Side-chain requirements of a nanobody directed at an Lcl C-terminal domain-containing protein

The target, an Lcl C-terminal domain-containing protein from Nitrospinota, is modelled with the sequence: MWIKDDSFLHFGHWINWAEAKTYIKNLNKTGFANYFDWKLPTTNELKTLYESGKVNSSQVGREMKIHIDPVFGKNGSGSLWSANENGRYNAFGVVFNTGNIFSANKYSRSRKATRGVRLILRNQ

The starting binder is a nanobody with the sequence: EVQLVESGGGLVQPGRSLTLSCAASGFTISHLYVGWYRQAPGKQRELVAAIFGSEPTYADSVKGRFTISRDNAKNSIYLQMNSLRPEDTALYYCAALDFIRDSEYWGQGTQVTVSS

In silico complex, binder last:
């Protein structure tokens, strides 16, 4: 289960990786949508949002169309942070114009957002 | 300088309606988690309703009766309370949370009393 709107749509500004973790913490602290198990997505989970046959609008306009189903919030970010670290100073994420993994400095806010996810587990 | 001010509380009969308002000054609420909490005597403060982005959240006890809304132009939050019950009697607080700076802002509260 994915949150419909990314963090850029929620805050109106870009975030770094540490801020992405704080955002997830506060989703859980407040019980956003009555859930307390939100997490930063892995790169593999983020790749499931990429659909080459789908087009959504992004904050950077017509220079970069994003391939996220338009059921998700419009005019969001084309780049989302993942939970996956790349060494001490960098973290991974996914760009949604191509579906490729990026690595960026954890303190960079340059066109970075995130989207909370939760695993839906069957009660057995 | 930074304030949340609630208004619209009062004494009402069961089954009637009331609208609470919360005006923010000294900061902009449009990108914050904002909501209404209540505390009855002898009870813990509980969430009533909140909105973050376009996503409202309601306590089970108020679903279908209460509606939260936000007016960004007036920098204000509202709680429409319909079909009021005696158990809705409480001090109602407006709150705003900045998820990025991890900070909270609270009003002083407005009393709602539902009694015949």
């Amino acid at each position: 289960m994915w949150i419909k709107d990314d963090s850029f749509l929620h805050f109106g500004h870009w975030i770094n990786w540490a801020e992405a973790k704080t955002y997830i913490k506060n989703l859980n602290k407040t019980g956003f949508a009555n859930y307390f198990d939100w997490k930063l997505p892995t790169t593999n989970e983020l790749k499931t949002l990429y659909e080459s046959g789908k087009v959504n609008s992004s904050q950077v306009g017509r220079e970069m169309k994003i391939h996220i189903d338009p059921v998700f919030g419009k005019n969001g970010s084309g780049s989302l942070w993942s939970a996956n670290e790349n060494g001490r100073y960098n973290a991974f994420g996914v760009v949604f114009n191509t579906g490729n993994i990026f690595s960026a400095n954890k303190y960079s806010r340059s066109r970075k957002a995130t989207r909370g996810v939760r695993l839906i587990l069957r009660n057995q | 300088e930074v304030q949340l001010v609630e208004s619209g509380g009062g004494l009402v009969q069961p089954g009637r309606s009331l609208t609470l308002s919360c005006a923010a000054s000294g900061f902009t609420i449009s990108h914050l988690y904002v909501g209404w909490y209540r505390q009855a005597p002898g009870k813990q403060r509980e969430l009533v309703a909140a909105i973050f982005g376009s996503e409202p959240t309601y306590a089970d006890s108020v679903k279908g009766r209460f509606t939260i809304s936000r007016d960004n132009a007036k920098n204000s939050i509202y709680l429409q309370m319909n079909s009021l019950r005696p158990e809705d009697t409480a001090l109602y607080y407006c709150a705003a949370l900045d998820f990025i700076r991890d900070s909270e802002y609270w009003g002083q509260g407005t009393q709602v009393t539902v009694s015949s």

Residues are numbered sequentially along each chain, without an antibody numbering scheme. The site on the target includes the helical residues His10 and Phe11, the loop after them, and a helix bearing Glu19, Thr22, Tyr23, Lys25, Asn26, Leu27, Lys29 and Thr30. It continues into a loop from Gly31 through Phe32 and Ala33 to Asn34. All structures and effects on binding described here are computed rather than measured. Each candidate is made from the running best, initially the starting nanobody, and compared with it.

The first candidate combines T57Y in CDR2 with D102W in CDR3. The binder's Thr57 hydrogen-bonds to the target backbone at Ala33, while Asp102 forms a salt bridge with target Lys25 and a hydrogen bond with Asn26. The pair is predicted to weaken binding. No reliable pose emerges, so the new contacts are unknown, but exchanging small polar partners for bulky rings plausibly sacrifices those bonds.

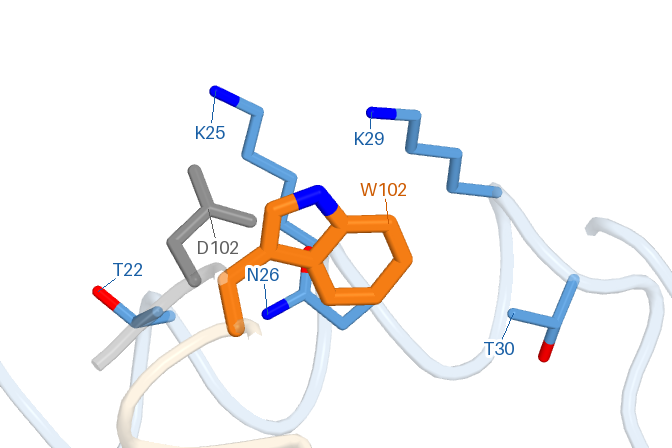
D102W is shown near target Lys25, Asn26 and Lys29, with the old side chain in gray, the new one in orange and target residues in blue. Throughout, dashed lines are the polar contacts of just the one model drawn; the text counts only contacts that most of the models share.

The next candidate carries H31Q, I100Q and D102F. His31 in CDR1 hydrogen-bonds to the target backbone at His10 and Phe11, Ile100 rests against target Phe11 and Glu19, and Asp102 engages target Lys25 and Asn26. Binding is predicted to weaken, and the nanobody cannot be placed with confidence. Lost hydrophobic contact or a lost charge pair could each contribute.

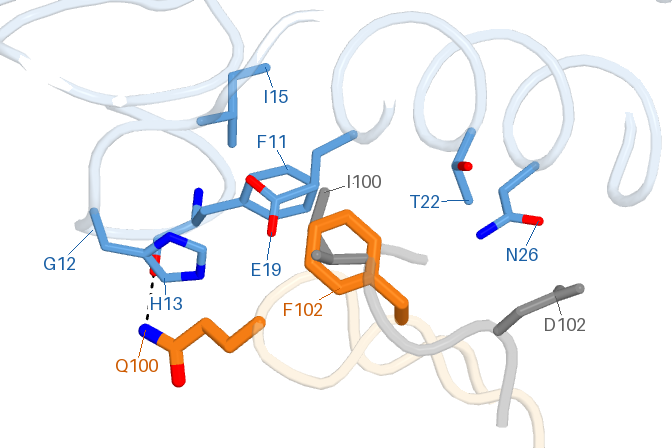
D102F and I100Q are shown with target Phe11, Glu19, Thr22 and Asn26.

Y33F, F52Y and F99L alter an aromatic residue in each CDR. Tyr33 lies against target Thr30; Phe52 contacts target His10, Phe11, Tyr23, Leu27 and Phe32; and Phe99 contacts target Phe11, Tyr23, Asn26, Leu27 and Thr30. Together the mutations are predicted to weaken binding. There is no dependable model of the complex, and this candidate alone cannot show which change is responsible.

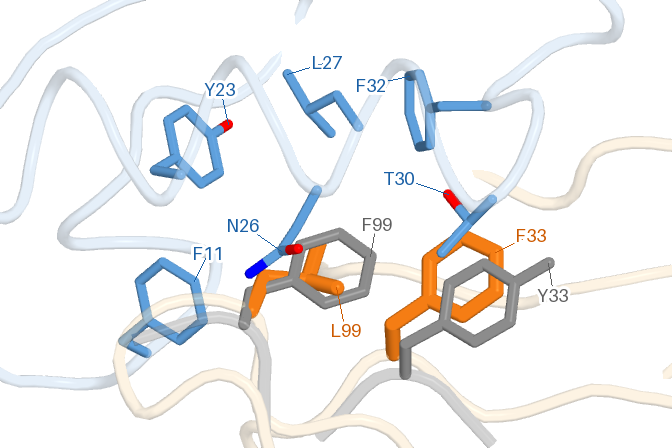
F99L and Y33F are shown with target Phe11, Tyr23, Asn26 and Thr30.

F99E and I100F change adjacent CDR3 residues, both of which touch target Phe11, with Phe99 also reaching target Tyr23 and Leu27. The prediction is weaker binding, with no well-defined pose. A carboxylate would probably be costly to bury among these nonpolar groups, although the larger ring at position 100 may also fit poorly.

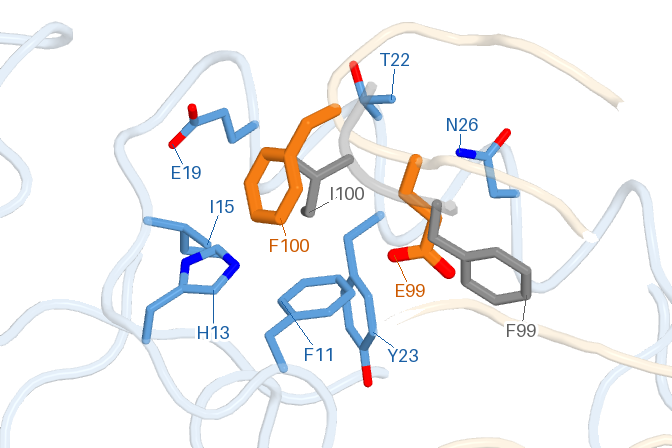
F99E and I100F are shown with target Phe11, Glu19, Tyr23 and Asn26.

F52W alone enlarges the binder ring that sits among target His10, Phe11, Tyr23, Leu27 and Phe32. It is predicted to weaken binding and leaves the pose uncertain. Since tryptophan retains aromatic character, the likely difficulty is the size or shape of its indole in this pocket.

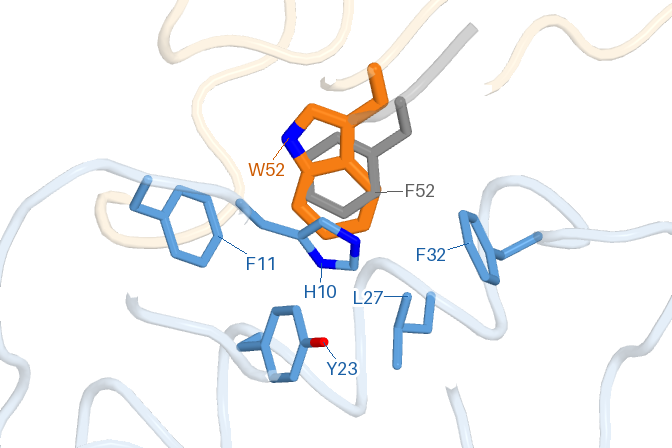
F52W is shown among target His10, Phe11, Tyr23, Leu27 and Phe32.

Another candidate pairs I100E with D102S, replacing the isoleucine beside target Phe11 and Glu19 and the aspartate bonded to target Lys25 and Asn26. These mutations are predicted to weaken binding. No trustworthy structure results, but in the starting geometry they would remove a negative charge from beside a lysine and add one near a glutamate, probably an unfavorable exchange.

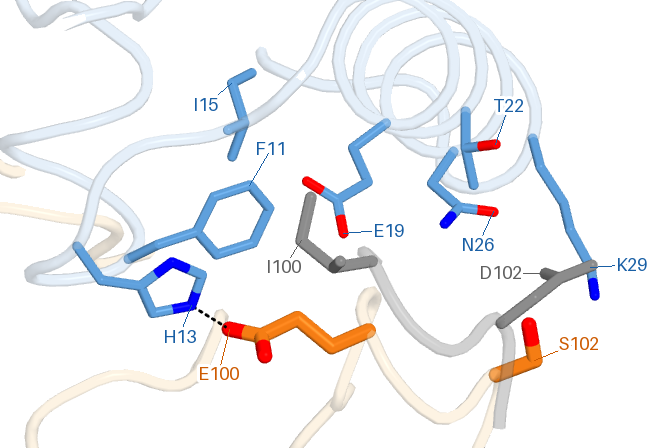
I100E and D102S are shown with target Phe11, Glu19, Asn26 and Lys29.

F52W is then combined with L97E. Phe52 occupies the target's aromatic pocket, whereas Leu97 only grazes target Thr30. Predicted binding weakens, again without a settled pose. The tryptophan is unfavorable by itself, so little can be inferred about the glutamate, and the starting nanobody remains the running best.

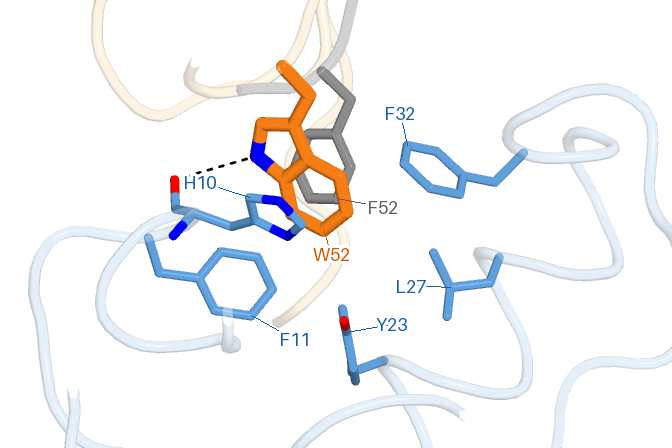
F52W is shown with the surrounding target residues His10, Phe11, Tyr23, Leu27 and Phe32.

F99L is next made alone, replacing the ring that spans target Phe11, Tyr23, Asn26, Leu27 and Thr30. It is predicted to strengthen binding and is carried forward. Leu99 gives up target Leu27 and Thr30 but keeps the other contacts, including a hydrogen bond from its backbone to Asn26, and the binder's Ile100 now reaches target Tyr23. The smaller hydrophobic side chain may let CDR3 settle more comfortably against the helix. This also suggests that the earlier loss with F99L involved its companions, Y33F or F52Y.

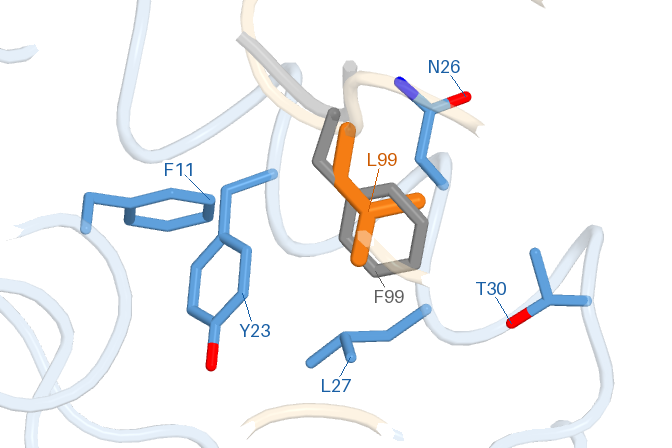
F99L is shown with target Phe11, Tyr23, Asn26, Leu27 and Thr30.

On this background, F52V and T57M replace the pocket phenylalanine and a threonine that bonds to the backbone of target Ala33 and touches Asn34. The combination is predicted to weaken binding greatly, and no reliable pose is found. Valine is probably too short to fill the pocket, and methionine lacks the threonine hydroxyl, though their effects cannot be separated.

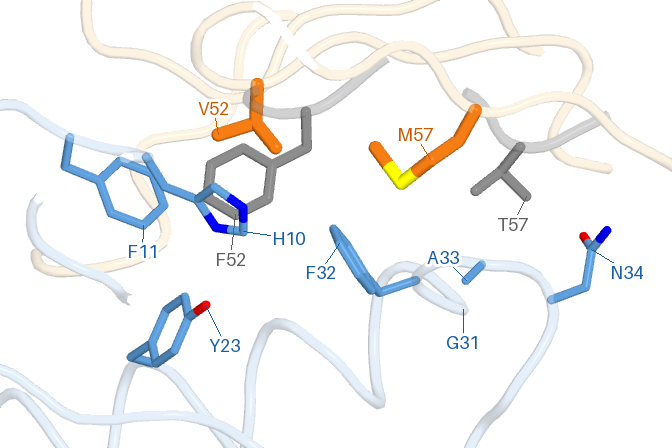
F52V and T57M are shown with target Phe11, Tyr23, Phe32, Ala33 and Asn34.

The following candidate introduces Y33F, E55H and T57Q. In the running best, Tyr33 contacts target Thr30 and hydrogen-bonds to its backbone, Glu55 lies against target Phe32, and Thr57 bonds to the target backbone at Ala33. Binding is predicted to strengthen, and all three mutations are retained. The binder's Phe33 still touches target Thr30 without the hydrogen bond, and His55 stays against target Phe32. Gln57 bonds to the target backbone at both Gly31 and Ala33 and also contacts Phe32. The reach of its amide is a plausible source of the gain, but is not tested in isolation.

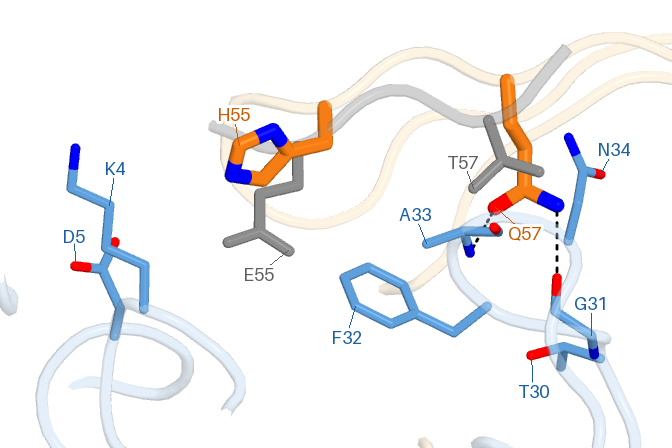
T57Q and E55H are shown with target Gly31, Phe32, Ala33 and Asn34.

D102Y exchanges the aspartate paired with target Lys25 for a neutral aromatic residue. This single mutation is predicted to weaken binding sharply. The tyrosine's contacts cannot be assigned because the pose is uncertain. Tryptophan, phenylalanine and serine at this position also appear in weaker candidates, so loss of the negative charge is a more consistent explanation than bulk alone.

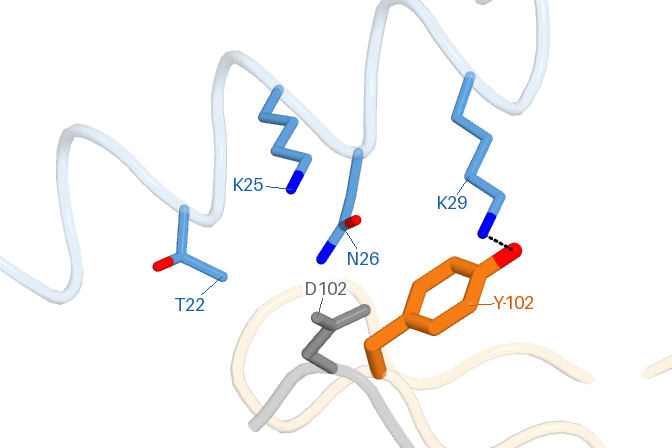
D102Y is shown with target Thr22, Lys25, Asn26 and Lys29.

H55E, Q57T and L99F restore the starting residues everywhere except position 33. Beforehand, His55 touches target Phe32, Gln57 bonds to the backbone on either side of it, and Leu99 rests on target Tyr23 and Asn26. The reversions are predicted to weaken binding greatly. Glu55 merely brushes target Lys4, and Thr57 touches target Ala33 without a hydrogen bond. Phe99 recovers its broad contacts and binder Ser54 gains a bond to target Asp5, but His31 loses its bond to target His10 and Ile100 leaves target Tyr23. Y33F by itself therefore seems unlikely to account for the earlier gains.

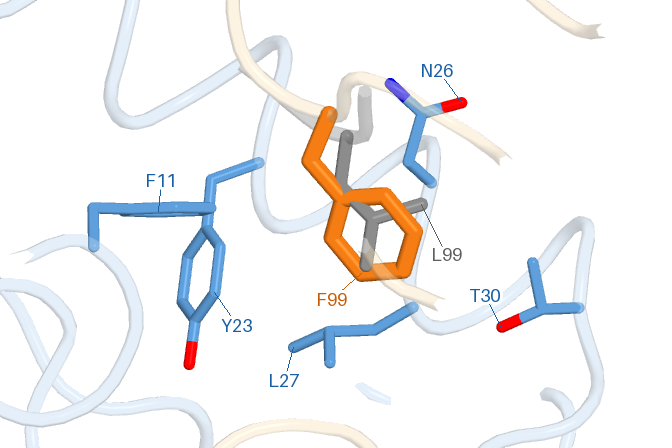
L99F is shown with target Phe11, Tyr23, Asn26, Leu27 and Thr30.

S30E and L97F alter a binder serine with no persistent target contact and a leucine that scarcely reaches target Thr30. The pair is predicted to strengthen binding, giving a new running best. Phe97 now lies against target Thr30, while Glu30 makes no steady contact. Elsewhere, binder Phe33 gains contact with target Phe32, and Gln57 adds a hydrogen bond to target Asn34. The larger ring may fill a gap at the interface, although an indirect contribution from Glu30 cannot be excluded.

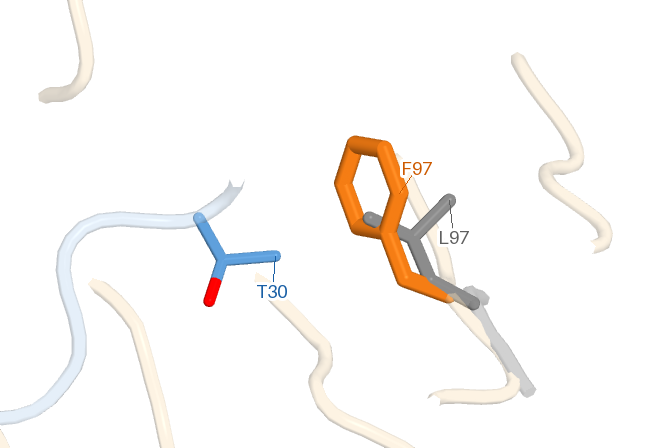
L97F is shown beside target Thr30.

P56T and Q57N change neighboring CDR2 positions. Pro56 has no lasting contact with the target, whereas Gln57 engages its loop from Gly31 to Asn34. A large weakening of binding is predicted. Thr56 likewise makes no steady contact, Asn57 bonds to the target backbone at Thr30 and Gly31, and the pose shifts. Binder Phe33 moves from target Phe32 toward Phe11, Tyr23 and Asn26, while Phe52 loses target Tyr23 and His31 loses its bond to target His10. Either the shorter amide or the loss of proline's rigidity could disturb the fit.

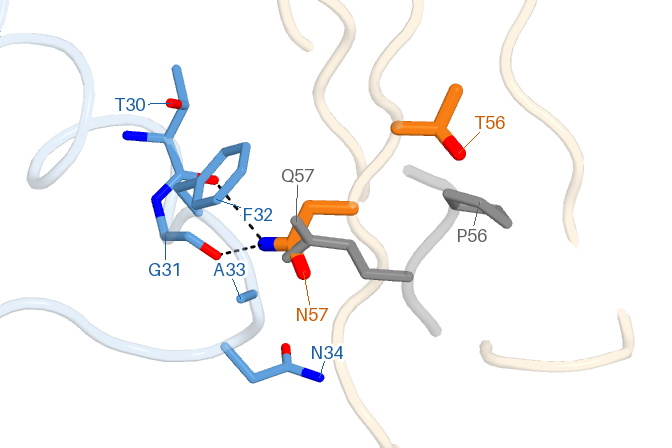
Q57N and P56T are shown along the target segment from Thr30 to Asn34.

H55F and S103I replace the histidine against target Phe32 and a CDR3 serine without a steady partner on the target. They are predicted to strengthen binding, and both pass into the running best. Phe55 covers target Ala33 as well as Phe32, whereas Ile103 makes no persistent contact. A nonpolar ring probably suits this hydrophobic patch; the contacts do not explain any effect of Ile103.

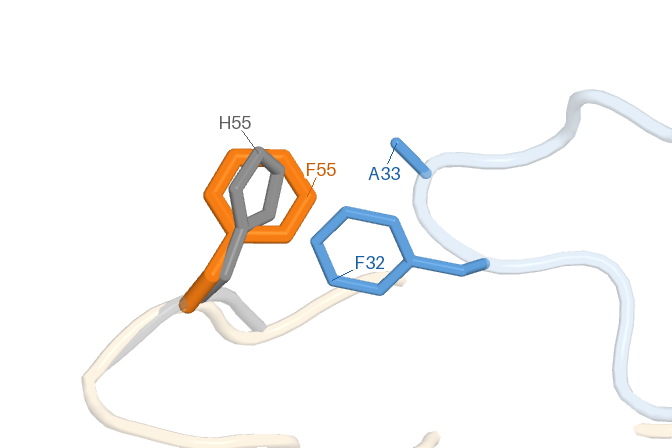
H55F is shown with target Phe32 and Ala33.

F52Y and D98N add a hydroxyl to the binder ring in the aromatic pocket and neutralize an aspartate that only skims target Asn26. Binding is predicted to weaken substantially. Tyr52 keeps target Leu27 and Phe32 and hydrogen-bonds to Thr30, but loses His10, Phe11 and Tyr23, while binder Asn98 has no steady contact. The binder's Phe33 trades target Phe32 for Phe11 and Ile100 reaches target Ile15, but the bonds from His31 to target His10 and from Gln57 to target Asn34 disappear. The hydroxyl may draw the ring partly out of the pocket toward a polar partner, though D98N could share responsibility.

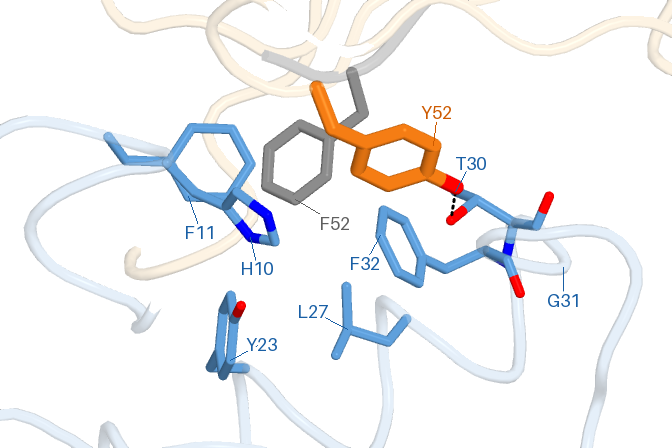
F52Y is shown with target His10, Phe11, Tyr23, Leu27, Thr30 and Phe32.

G53D and Y58E place acids at CDR2 positions that lightly touch target His10 and Asn34, respectively. This candidate is predicted to weaken binding and is not retained. Asp53 contacts and hydrogen-bonds to target His10, the backbone of Glu58 bonds to target Asn34, and Gln57 gains contact with target Ala33. However, Asp53 also lies close to target Asp5, and repulsion between them may outweigh the added interactions.

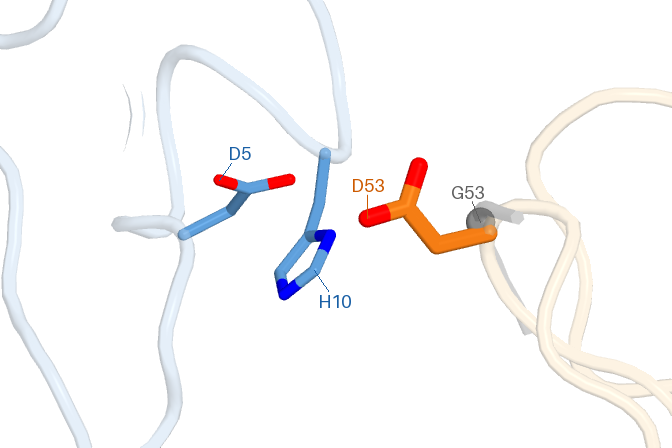
G53D is shown with target Asp5 and His10.

The best design overall carries S30E, Y33F, E55F, T57Q, L97F, F99L and S103I. It is predicted to bind far more strongly than the starting nanobody, and its interface is modelled with confidence. Its sequence is: EVQLVESGGGLVQPGRSLTLSCAASGFTIEHLFVGWYRQAPGKQRELVAAIFGSFPQYADSVKGRFTISRDNAKNSIYLQMNSLRPEDTALYYCAAFDLIRDIEYWGQGTQVTVSS

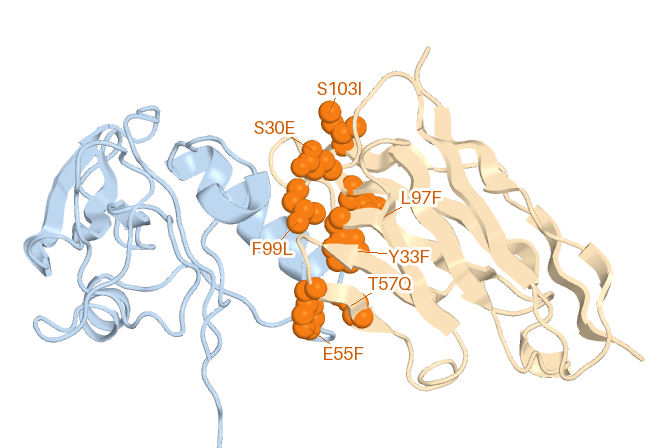
The whole final complex is shown with the target in pale blue, the binder in pale orange and side chains that differ from the start as orange spheres.

The predictions favor a binder with a closely fitted hydrophobic center. Phenylalanine at position 52 suits the pocket formed by target His10, Phe11, Tyr23, Leu27 and Phe32. Leucine is preferred to phenylalanine at position 99, against target Tyr23 and Asn26, with Ile100 covering target Phe11, Glu19 and Tyr23. Phenylalanines at binder positions 33, 55 and 97 extend this surface over target Thr30, Phe32 and Ala33, although each is supported only in combination with other mutations.

Around that center, the predictions favor polar groups of suitable reach and charge: His31 at the backbone of target His10, glutamine at position 57 along the target loop from Gly31 to Asn34, and Asp102 opposite target Lys25 and Asn26. The binder's Glu104 pairs with target Lys29, but its importance is untested. The clearest changes to avoid are removing the acid at position 102 and enlarging the ring at position 52. Combined mutations also argue against a smaller or more polar residue at 52, acids at 99 or 100, a shorter side chain at 57, and a negative charge near target Asp5.